A phenylalanine on a strand of the target sits at the heart of this site, with valines and leucines around it, a helix alongside and acidic residues at the rim. The target is a glycogen debranching enzyme N-terminal domain-containing protein from an unclassified Pseudoalteromonas, possibly just one domain of it, and the binder is a helical minibinder of 65 residues. Every structure and outcome here comes from comparing computed models, and none is measured.

Target sequence: MKNLFDNYTSAFNHLDSTAIADNYVIPCAINDSDGKQVYTSYEYLKEKFTVNMESLKTLGYQSAKYKIIKTMPMGEGATAVDISWRVYTTASNIEFKCLYICHLTDLGWKIFSANVYLD

Starting binder sequence: MSERERRRELVSRFLRFLDEYRRRNPGDDPSDVEERRRIFFSRFLRLAMFGGADEMERFLDEIEQ

Structure prediction before any mutation:
Amino acid sequence: MKNLFDNYTSAFNHLDSTAIADNYVIPCAINDSDGKQVYTSYEYLKEKFTVNMESLKTLGYQSAKYKIIKTMPMGEGATAVDISWRVYTTASNIEFKCLYICHLTDLGWKIFSANVYLD
Amino acid sequence: MSERERRRELVSRFLRFLDEYRRRNPGDDPSDVEERRRIFFSRFLRLAMFGGADEMERFLDEIEQ
Repeated sequence: MKNLFDNYTSAFNHLDSTAIADNYVIPCAINDSDGKQVYTSYEYLKEKFTVNMESLKTLGYQSAKYKIIKTMPMGEGATAVDISWRVYTTASNIEFKCLYICHLTDLGWKIFSANVYLD
Repeated sequence: MSERERRRELVSRFLRFLDEYRRRNPGDDPSDVEERRRIFFSRFLRLAMFGGADEMERFLDEIEQ
């Protein structure tokens, strides 16, 4: 899990939409309390992150750091990983959490779903 | 309008809202105004990281009321 989230965090810190999307399996879901999104195409997921990275650049995004709160194996091929994010920007630093369901694939662990939350 | 253009417009709309928020709330305690601005920024940044234009627009509609 550390390898997956190190790669994922590095991709965000470089605003690299292709590298971000490469950490996901298709199909995947990205959700929070405000909405639900399902991606059935790698190219569509990549395009969405490209637009998201442009938005982050405009908002003054600088970097992010993560901490694993908890890891819960779900049999042999899935793991739930609860993550605390701290995001640094030119305007403000923010914190939020995300619960990830990760699947083991032939290319290693990938994100199947992400559910962003606050407590 | 393309998805990219729509996203740029929503980001620009949000930044204008934040920039004007202090002026639109002149009687409020400045520390409370800054905390509300920070909360708005936190929510919008999360939508920019993981969400889409529909979610951004709904959020903007809500906070501008």

The binder's first helix initially lies against the target's helix, from Lys48 to Leu59. Its second helix presents Leu45, Met49 and Phe50 to a hydrophobic patch that includes that phenylalanine, the target's Phe96. Each trial edits the working design, meaning the best so far, which at first is the starting binder.

Does Val11→Met improve complementarity with the target? No, predicted binding worsens, and the edit is dropped. On the binder's first helix, either side chain rests against the target's Ser55, Thr58 and Leu59, so the longer one finds no new partner. A few contacts form elsewhere, but the binder's Leu15 loses the target's Leu59, and its Phe50 loses Ile30. Compact valine may simply let the helices sit together better.

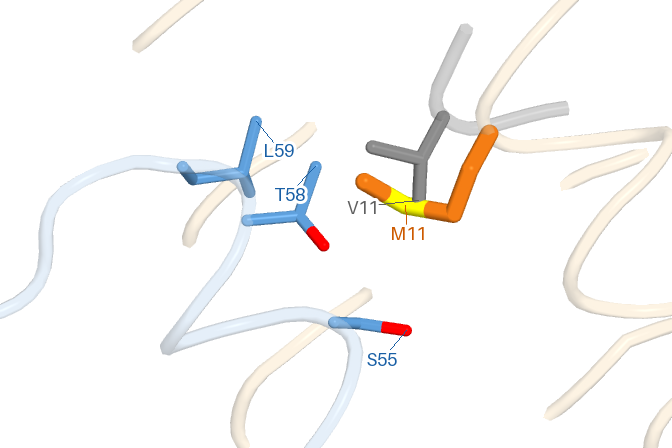
Val11→Met beside the target's Ser55, Thr58 and Leu59, with the old side chain gray, the new one orange and target residues blue. These views use one predicted model apiece and draw its polar contacts as dashes; the text follows the consensus of the predictions, so the two can differ.

Does binding get worse or better with Phe50→Met? Most likely neither, according to the prediction, so phenylalanine stays. This second-helix residue covers the target's Ile30, Phe96 and Val116. Methionine keeps the last two and adds a backbone hydrogen bond to the target's Lys48, while the salt bridge from the binder's Arg43 to the target's Asp34 disappears. An aromatic ring seems dispensable here.

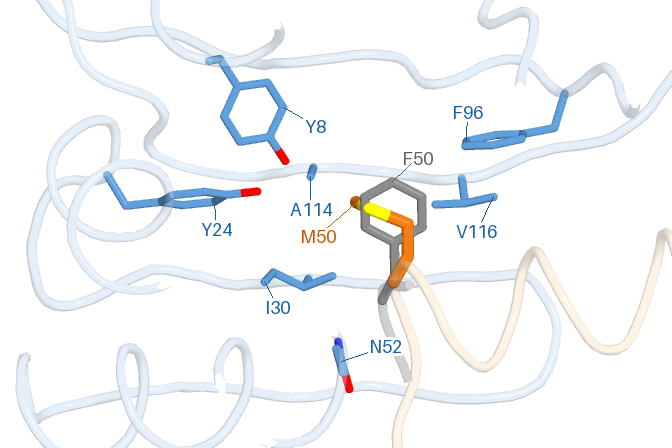
Phe50→Met with the target's Ile30, Phe96, Val116 and their neighbours.

Is Leu15→Gly/Ala48→Arg/Gly51→Ala a gain or a loss? Seemingly a large loss in predicted binding, and it is set aside. The model cannot place this variant reliably, so only the old contacts are available. The binder's Leu15 rests on the target's Leu59, while its small Ala48 and Gly51 just graze the surface around the target's Asn52. Glycine removes packing and tends to weaken helices, and arginine may not fit where alanine does, but the three effects cannot be separated.

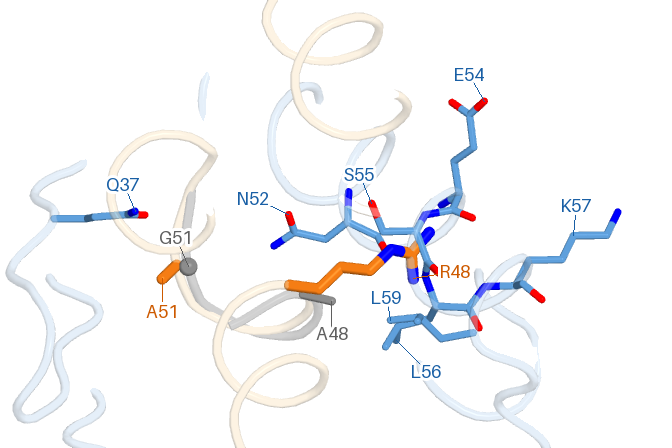
Ala48→Arg and Gly51→Ala near the target's Gln37, Asn52, Leu56 and Leu59, with the variant laid onto the earlier design's pose.

Is the effect of Met49→Trp on affinity positive, negative or null? About null in the model, so methionine is retained. From the second helix it reaches the target's Phe12, Leu56, Val87 and Phe96, and its backbone hydrogen-bonds to Asn52. Tryptophan keeps all of this and extends to the target's Tyr61 and Ala64. The pocket apparently has room for a larger hydrophobic group without rewarding it.

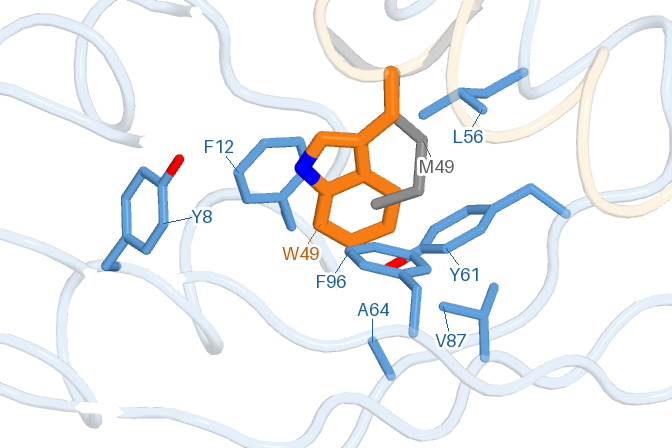
Met49→Trp among the target's Phe12, Leu56, Tyr61, Ala64, Val87 and Phe96.

Is Met49→Gln harmful or helpful? Very harmful to predicted binding, and it is discarded. The binder adopts a different pose, in which glutamine has left the hydrophobic pocket and hydrogen-bonds to the target's Asn31 and the backbone of Val116. Glutamine is close to methionine in size, but its amide is costly to bury without partners. Taken with tryptophan, this suggests that hydrophobic character matters more here than size.

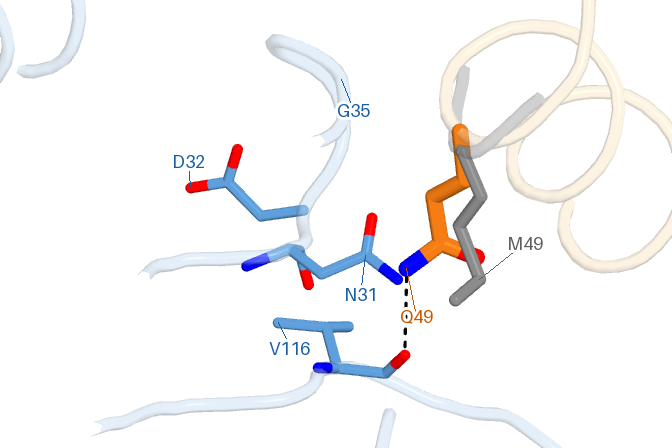
Met49→Gln near the target's Asn31, Asp32, Gly35 and Val116, with the old binder laid onto the new pose.

Does Phe41→His/Ser42→Ala/Phe50→Val make the binder stick better? Yes, predicted binding improves, and this becomes the working design. All three edits are on the second helix, and the pose shifts. His41 keeps the phenylalanine's contacts with the target's Thr89 and Ala91, and its polar ring adds hydrogen bonds to Ser92 and the backbone of Leu59. Ala42 gives up serine's contact with the target's Ile94 but bonds to Ser92 through its backbone. Val50 stays on the target's Phe96 and Val116, exchanging Ile30 for Leu118.

On the first helix, Arg7 leaves the target's Val51 and Asn52 for a hydrogen bond to Ser33 and a salt bridge to Asp34. The new seating may suit the site's polar edges better, though no single edit can take the credit.

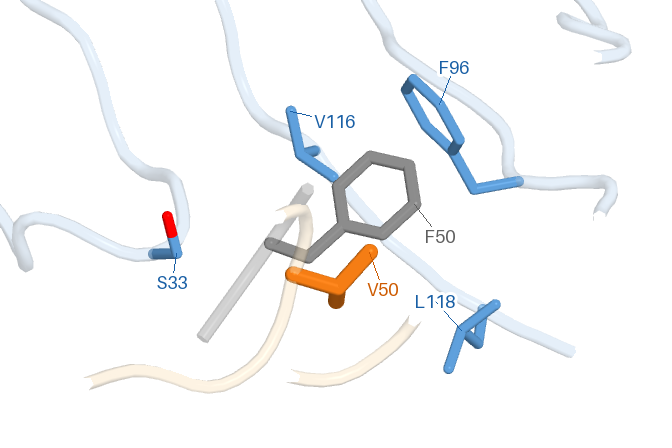
Phe50→Val beside the target's Ser33, Phe96, Val116 and Leu118, with the old binder laid onto the new pose.

Does Arg46→Leu improve the fit at the interface? No, predicted binding is essentially unchanged, and arginine remains. Both side chains lie on the target's Ile94 and Leu118. Arginine's hydrocarbon stem probably already supplies the packing that leucine offers, with its charge contributing little.

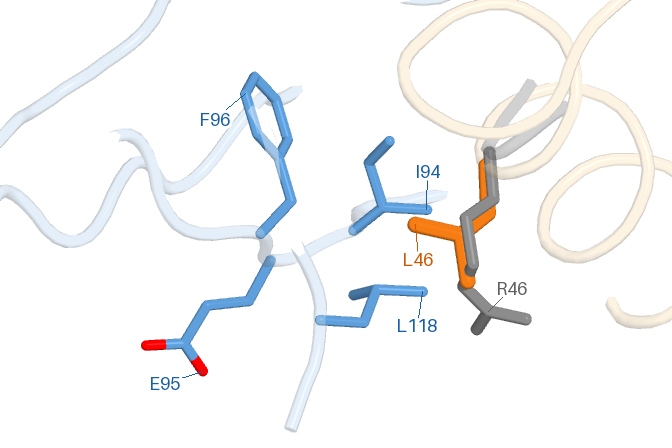
Arg46→Leu beside the target's Ile94, Glu95, Phe96 and Leu118.

Would you expect worse or better binding from Ala42→Gly/Leu45→Ile/Val50→Ala? Much worse, the model suggests, so none of these edits is kept. Gly42 lacks alanine's backbone bond to the target's Ser92. Ile45 stays on the target's Leu59 but trades Ile94 for Thr89, and the smaller Ala50 no longer reaches Val116. The binder's first helix also loses contact with the target's Thr58. Thinner packing and a more flexible helix could both contribute.

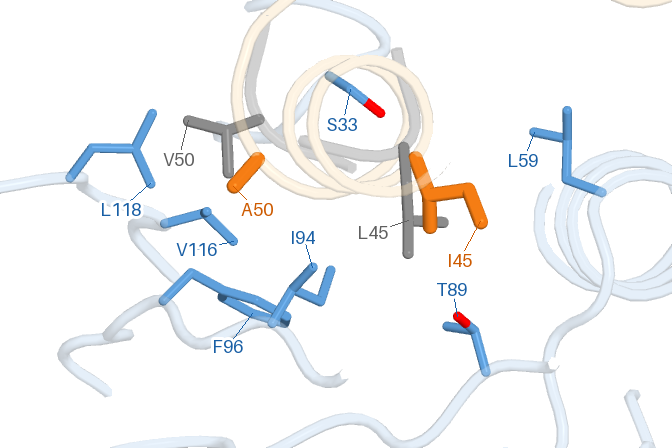
Val50→Ala and Leu45→Ile with the target's Leu59, Thr89, Ile94, Phe96, Val116 and Leu118.

Would you call Leu45→Ser a gain or a loss? A large predicted loss, and leucine stays. In the middle of the second helix, leucine spans the target's Leu59 and Ile94, whereas serine reaches only Ile94. The binder's Arg38 also leaves the target's Ser92, and the backbone hydrogen bond between the binder's Met49 and the target's Ser33 disappears. A small polar side chain probably leaves this hydrophobic space underfilled.

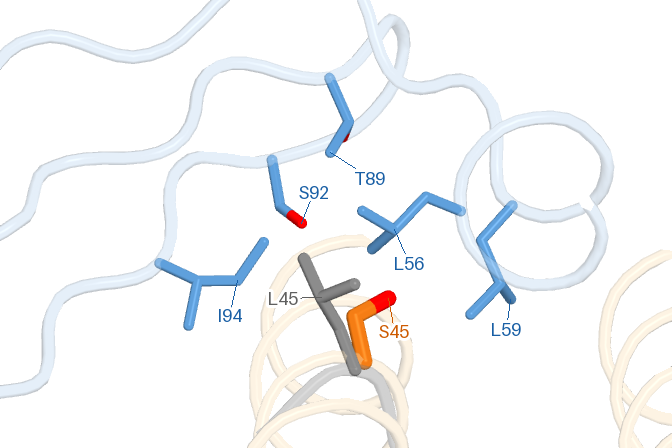
Leu45→Ser among the target's Leu56, Leu59, Thr89, Ser92 and Ile94.

What is the effect of Arg7→Lys/Ala48→Val/Val50→Ile on affinity? Strongly negative in the prediction, so the working design stands. Lys7 keeps the salt bridge to the target's Asp34 but hydrogen-bonds to Asn52 in place of Ser33. Val48 retains its backbone bond to Ser33 and adds contact with the target's Leu59, while Ile50 touches the same residues as valine. Meanwhile the binder's Leu45 loses Leu59, and its Met49 loses the bond to Ser33. Added bulk may push the second helix out of place, but no edit is tested alone.

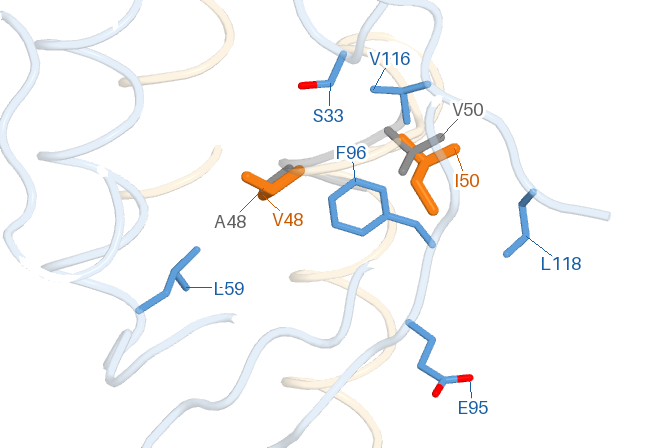
Val50→Ile and Ala48→Val near the target's Ser33, Leu59, Phe96, Val116 and Leu118.

Does Arg38→Leu help or harm? It apparently does great harm to predicted binding and is not adopted. This second-helix arginine rests against the target's loop at Ser92. Leucine keeps that contact and adds Ala91, and the binder's Leu45 gains the target's Thr89. The binder's Met49 again loses its backbone bond to the target's Ser33, but the contacts do not readily explain so large a drop.

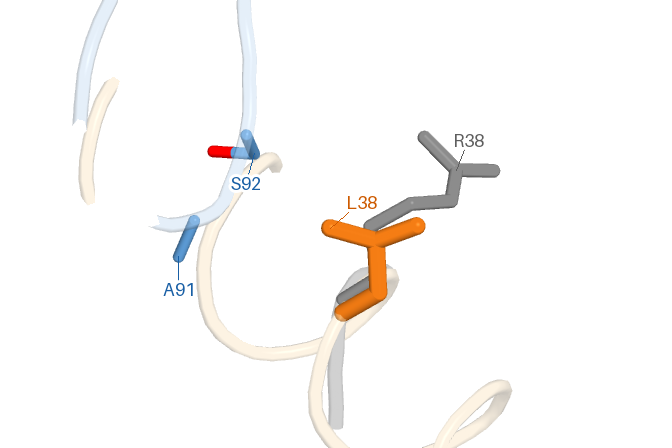
Arg38→Leu beside the target's Ala91 and Ser92.

Does the binder hold the target more tightly with Glu3→Arg? Yes, binding is predicted to improve, and the edit joins the working design. Near the start of the first helix, Glu3 originally paired with the target's Lys48, but in the shifted pose it has no consistent partner. Arginine forms salt bridges with the target's Asp34 and Glu47, lies against Asp34 and Val51, and hydrogen-bonds to Asn52 and the backbone of Lys48. The likely reason for the gain is that a long, positive side chain suits this acidic rim, where glutamate faces like charges.

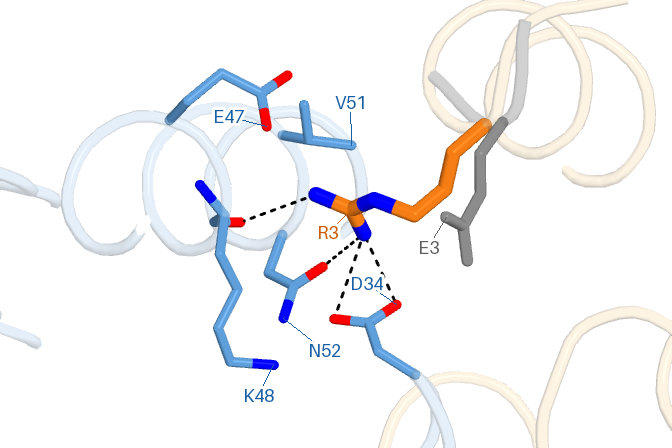
Glu3→Arg with the target's Asp34, Glu47, Lys48, Val51 and Asn52.

Does Ala42→Gln/Leu45→Asn/Val50→Ala make for a more complementary interface? No, predicted binding worsens sharply, and the variant is dropped. No dependable pose emerges. In the working design, Ala42 bonds through its backbone to the target's Ser92, Leu45 rests on Ile94, and Val50 covers Phe96, Val116 and Leu118. Polar asparagine at 45 recalls the serine result, although the larger residue at 42 and the smaller one at 50 may matter too.

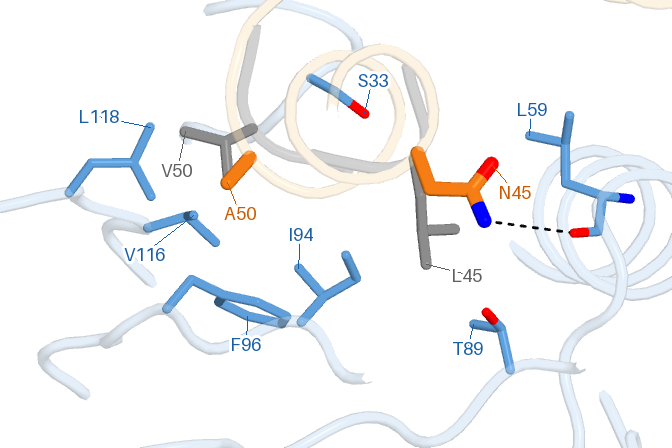
Val50→Ala and Leu45→Asn with the target's Leu59, Thr89, Ile94, Phe96, Val116 and Leu118.

Can you tell whether Arg4→Lys binds worse or better? Most likely neither in the model, and arginine is kept. On the first helix, Arg4 lies over the target's Val51 and forms a salt bridge with Glu54. Lysine preserves the packing and the charge but loses the bridge, and the binder's Met49 slips off the target's Val87. Neither lost contact appears essential.

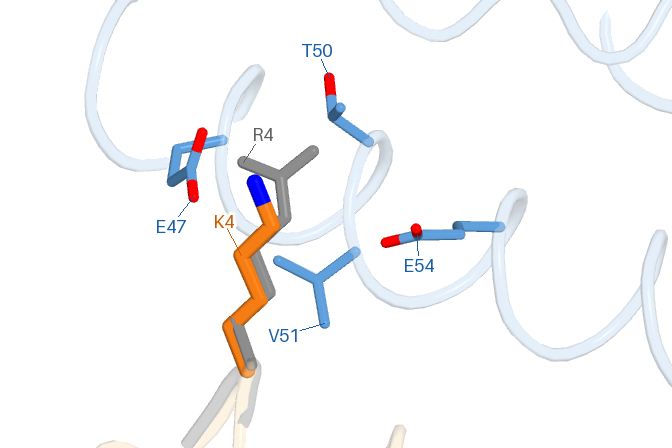
Arg4→Lys beside the target's Glu47, Thr50, Val51 and Glu54.

In your view, does binding gain or lose from Arg7→Lys/His41→Asn/Leu47→Val? It seems to lose heavily in the prediction, so these edits go no further. The pose is too uncertain to read new contacts from. In the working design, Arg7 engages the target's Ser33 and Asp34, His41 is anchored at Ser92 and the backbone of Leu59, and Leu47 only brushes Ser33. Asparagine may not reproduce the ring's packing and hydrogen bonds. Lysine at 7 has now appeared in two poorly faring variants, though never alone.

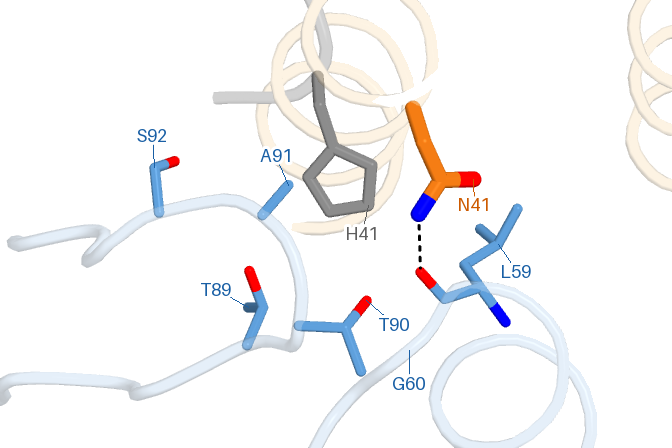
His41→Asn near the target's Leu59, Gly60, Thr89, Ala91 and Ser92.

Is Arg46→Tyr positive, negative or null for affinity? Roughly null by prediction, leaving the working design as it is. Tyrosine keeps arginine's contact with the target's Leu118 but loses Ile94. Nearby, the binder's Val50 loses Leu118 and its Leu45 picks up the target's Thr89. With charged, aliphatic and aromatic side chains all faring alike, position 46 looks permissive.

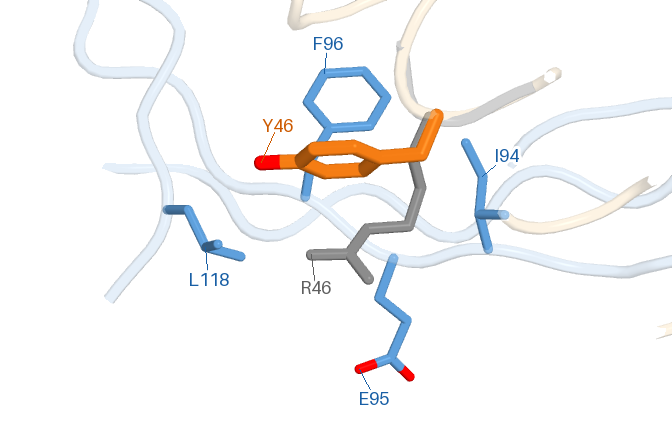
Arg46→Tyr beside the target's Ile94, Glu95, Phe96 and Leu118.

Is Leu45→Tyr harmful or helpful? Severely harmful, the model indicates, and leucine remains. Tyrosine keeps the target's Ile94 and also reaches Leu56, Leu59, Val87 and Thr89. However, the binder's Arg7 and Met49 both lose their hydrogen bonds to the target's Ser33, and its His41 no longer presses against Ser92. The bulky ring may gain its contacts by displacing its neighbours. Since serine also fares badly, the space seems to favor a hydrophobic side chain of about leucine's size.

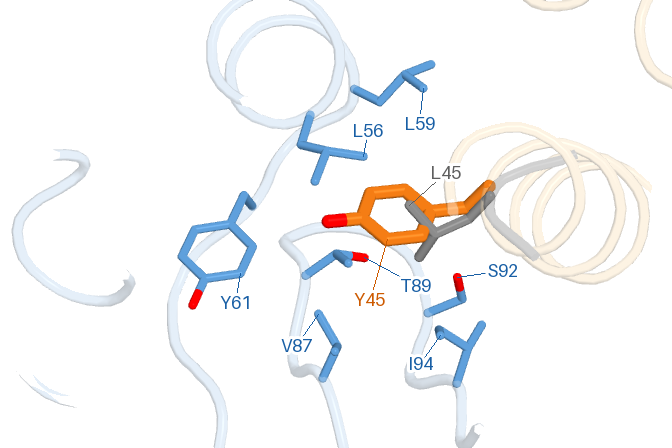
Leu45→Tyr among the target's Leu56, Leu59, Tyr61, Val87, Thr89, Ser92 and Ile94.

Does Arg4→Ile make the binder stick better to the target? No, predicted binding gets worse, and the edit is left behind. Isoleucine keeps the target's Val51 and touches Glu47, but cannot form the salt bridge to Glu54. The binder's Arg3 also loses the target's Val51 and Asn52, and its Val11 loses Thr58. Lysine gives up the same bridge at no clear cost, so the likelier cause is the missing positive charge near these glutamates, or a branched side chain disturbing Arg3.

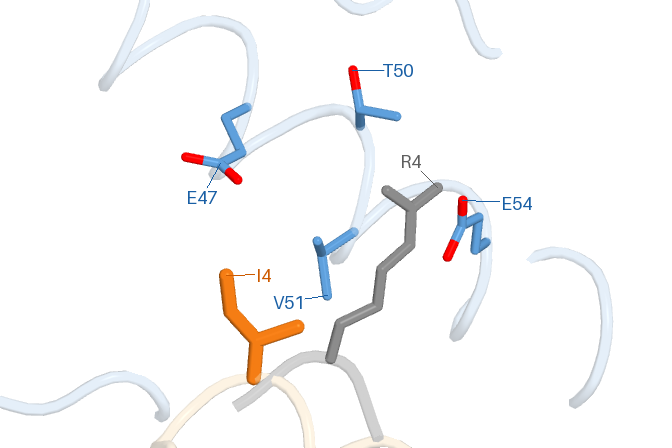
Arg4→Ile beside the target's Glu47, Thr50, Val51 and Glu54.

Does Leu45→Ile/Ala48→Gly/Met49→Gln improve the match with the target? No, predicted binding falls a long way, and the working design is unchanged. Ile45 adds the target's Leu59 and Thr89 to Ile94, and Gly48 keeps alanine's backbone bond to Ser33. Gln49 stays against the target's Leu56 and Phe96 but loses Val87 and its own backbone bond to Ser33. Glutamine is a plausible cause, given its result in the earlier pose, but the other two edits may share the cost.

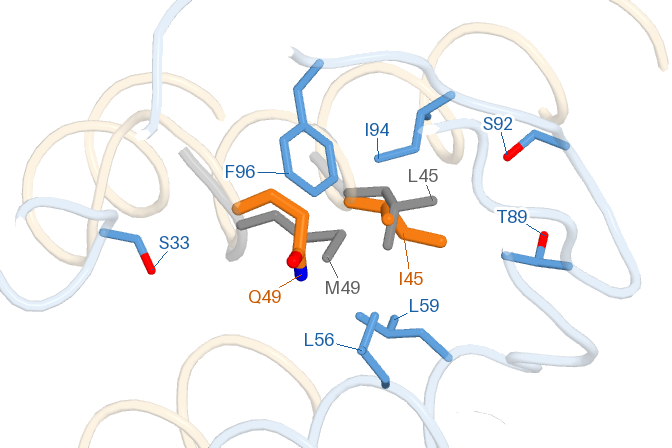
Met49→Gln and Leu45→Ile with the target's Ser33, Leu56, Leu59, Thr89, Ile94 and Phe96.

The best design overall carries Glu3→Arg/Phe41→His/Ser42→Ala/Phe50→Val. It is predicted to bind far better than the starting binder, and its interface is modelled with confidence.

Final binder sequence: MSRRERRRELVSRFLRFLDEYRRRNPGDDPSDVEERRRIFHARFLRLAMVGGADEMERFLDEIEQ

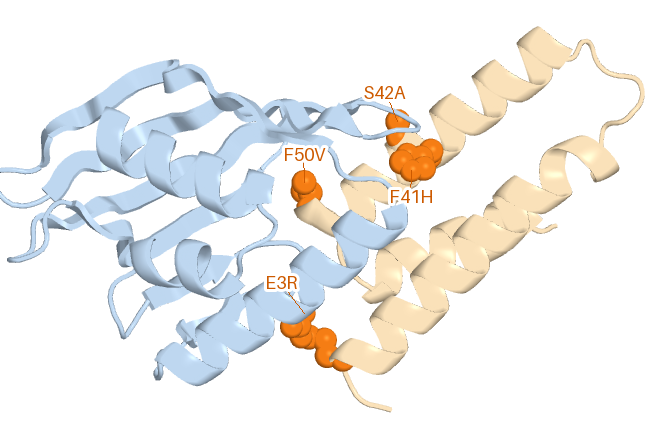
The whole final complex, with the target pale blue, the binder pale orange and the side chains that differ from the start shown as orange spheres.

What, then, does this target want from a binder? The predictions favor a well-fitted hydrophobic centre on the second helix: leucine at 45 against the target's Ile94, methionine at 49 against Leu56, Val87 and Phe96, and valine at 50 over Phe96, Val116 and Leu118. Tryptophan at 49 and methionine at 50 are tolerated, at least in the starting pose. Beside the target's Ser92, the favored arrangement has Arg38, His41 and Ala42, though the last two are supported only as a package with Val50. Position 46 accepts varied side chains.

On the first helix, the predictions favor compact valine at 11 and positive charge facing the acidic rim: arginine at 3 for the target's Asp34 and Glu47, arginine or lysine at 4 near Glu54, and, less certainly, arginine at 7 for Ser33 and Asp34. They argue against serine or tyrosine at 45, glutamine at 49, leucine at 38, isoleucine at 4 and methionine at 11. They also counsel caution with any edit that disturbs the backbone hydrogen bond from the binder's Met49 to the target's Ser33, which is missing in several of the weakest variants, even those that gain contacts elsewhere.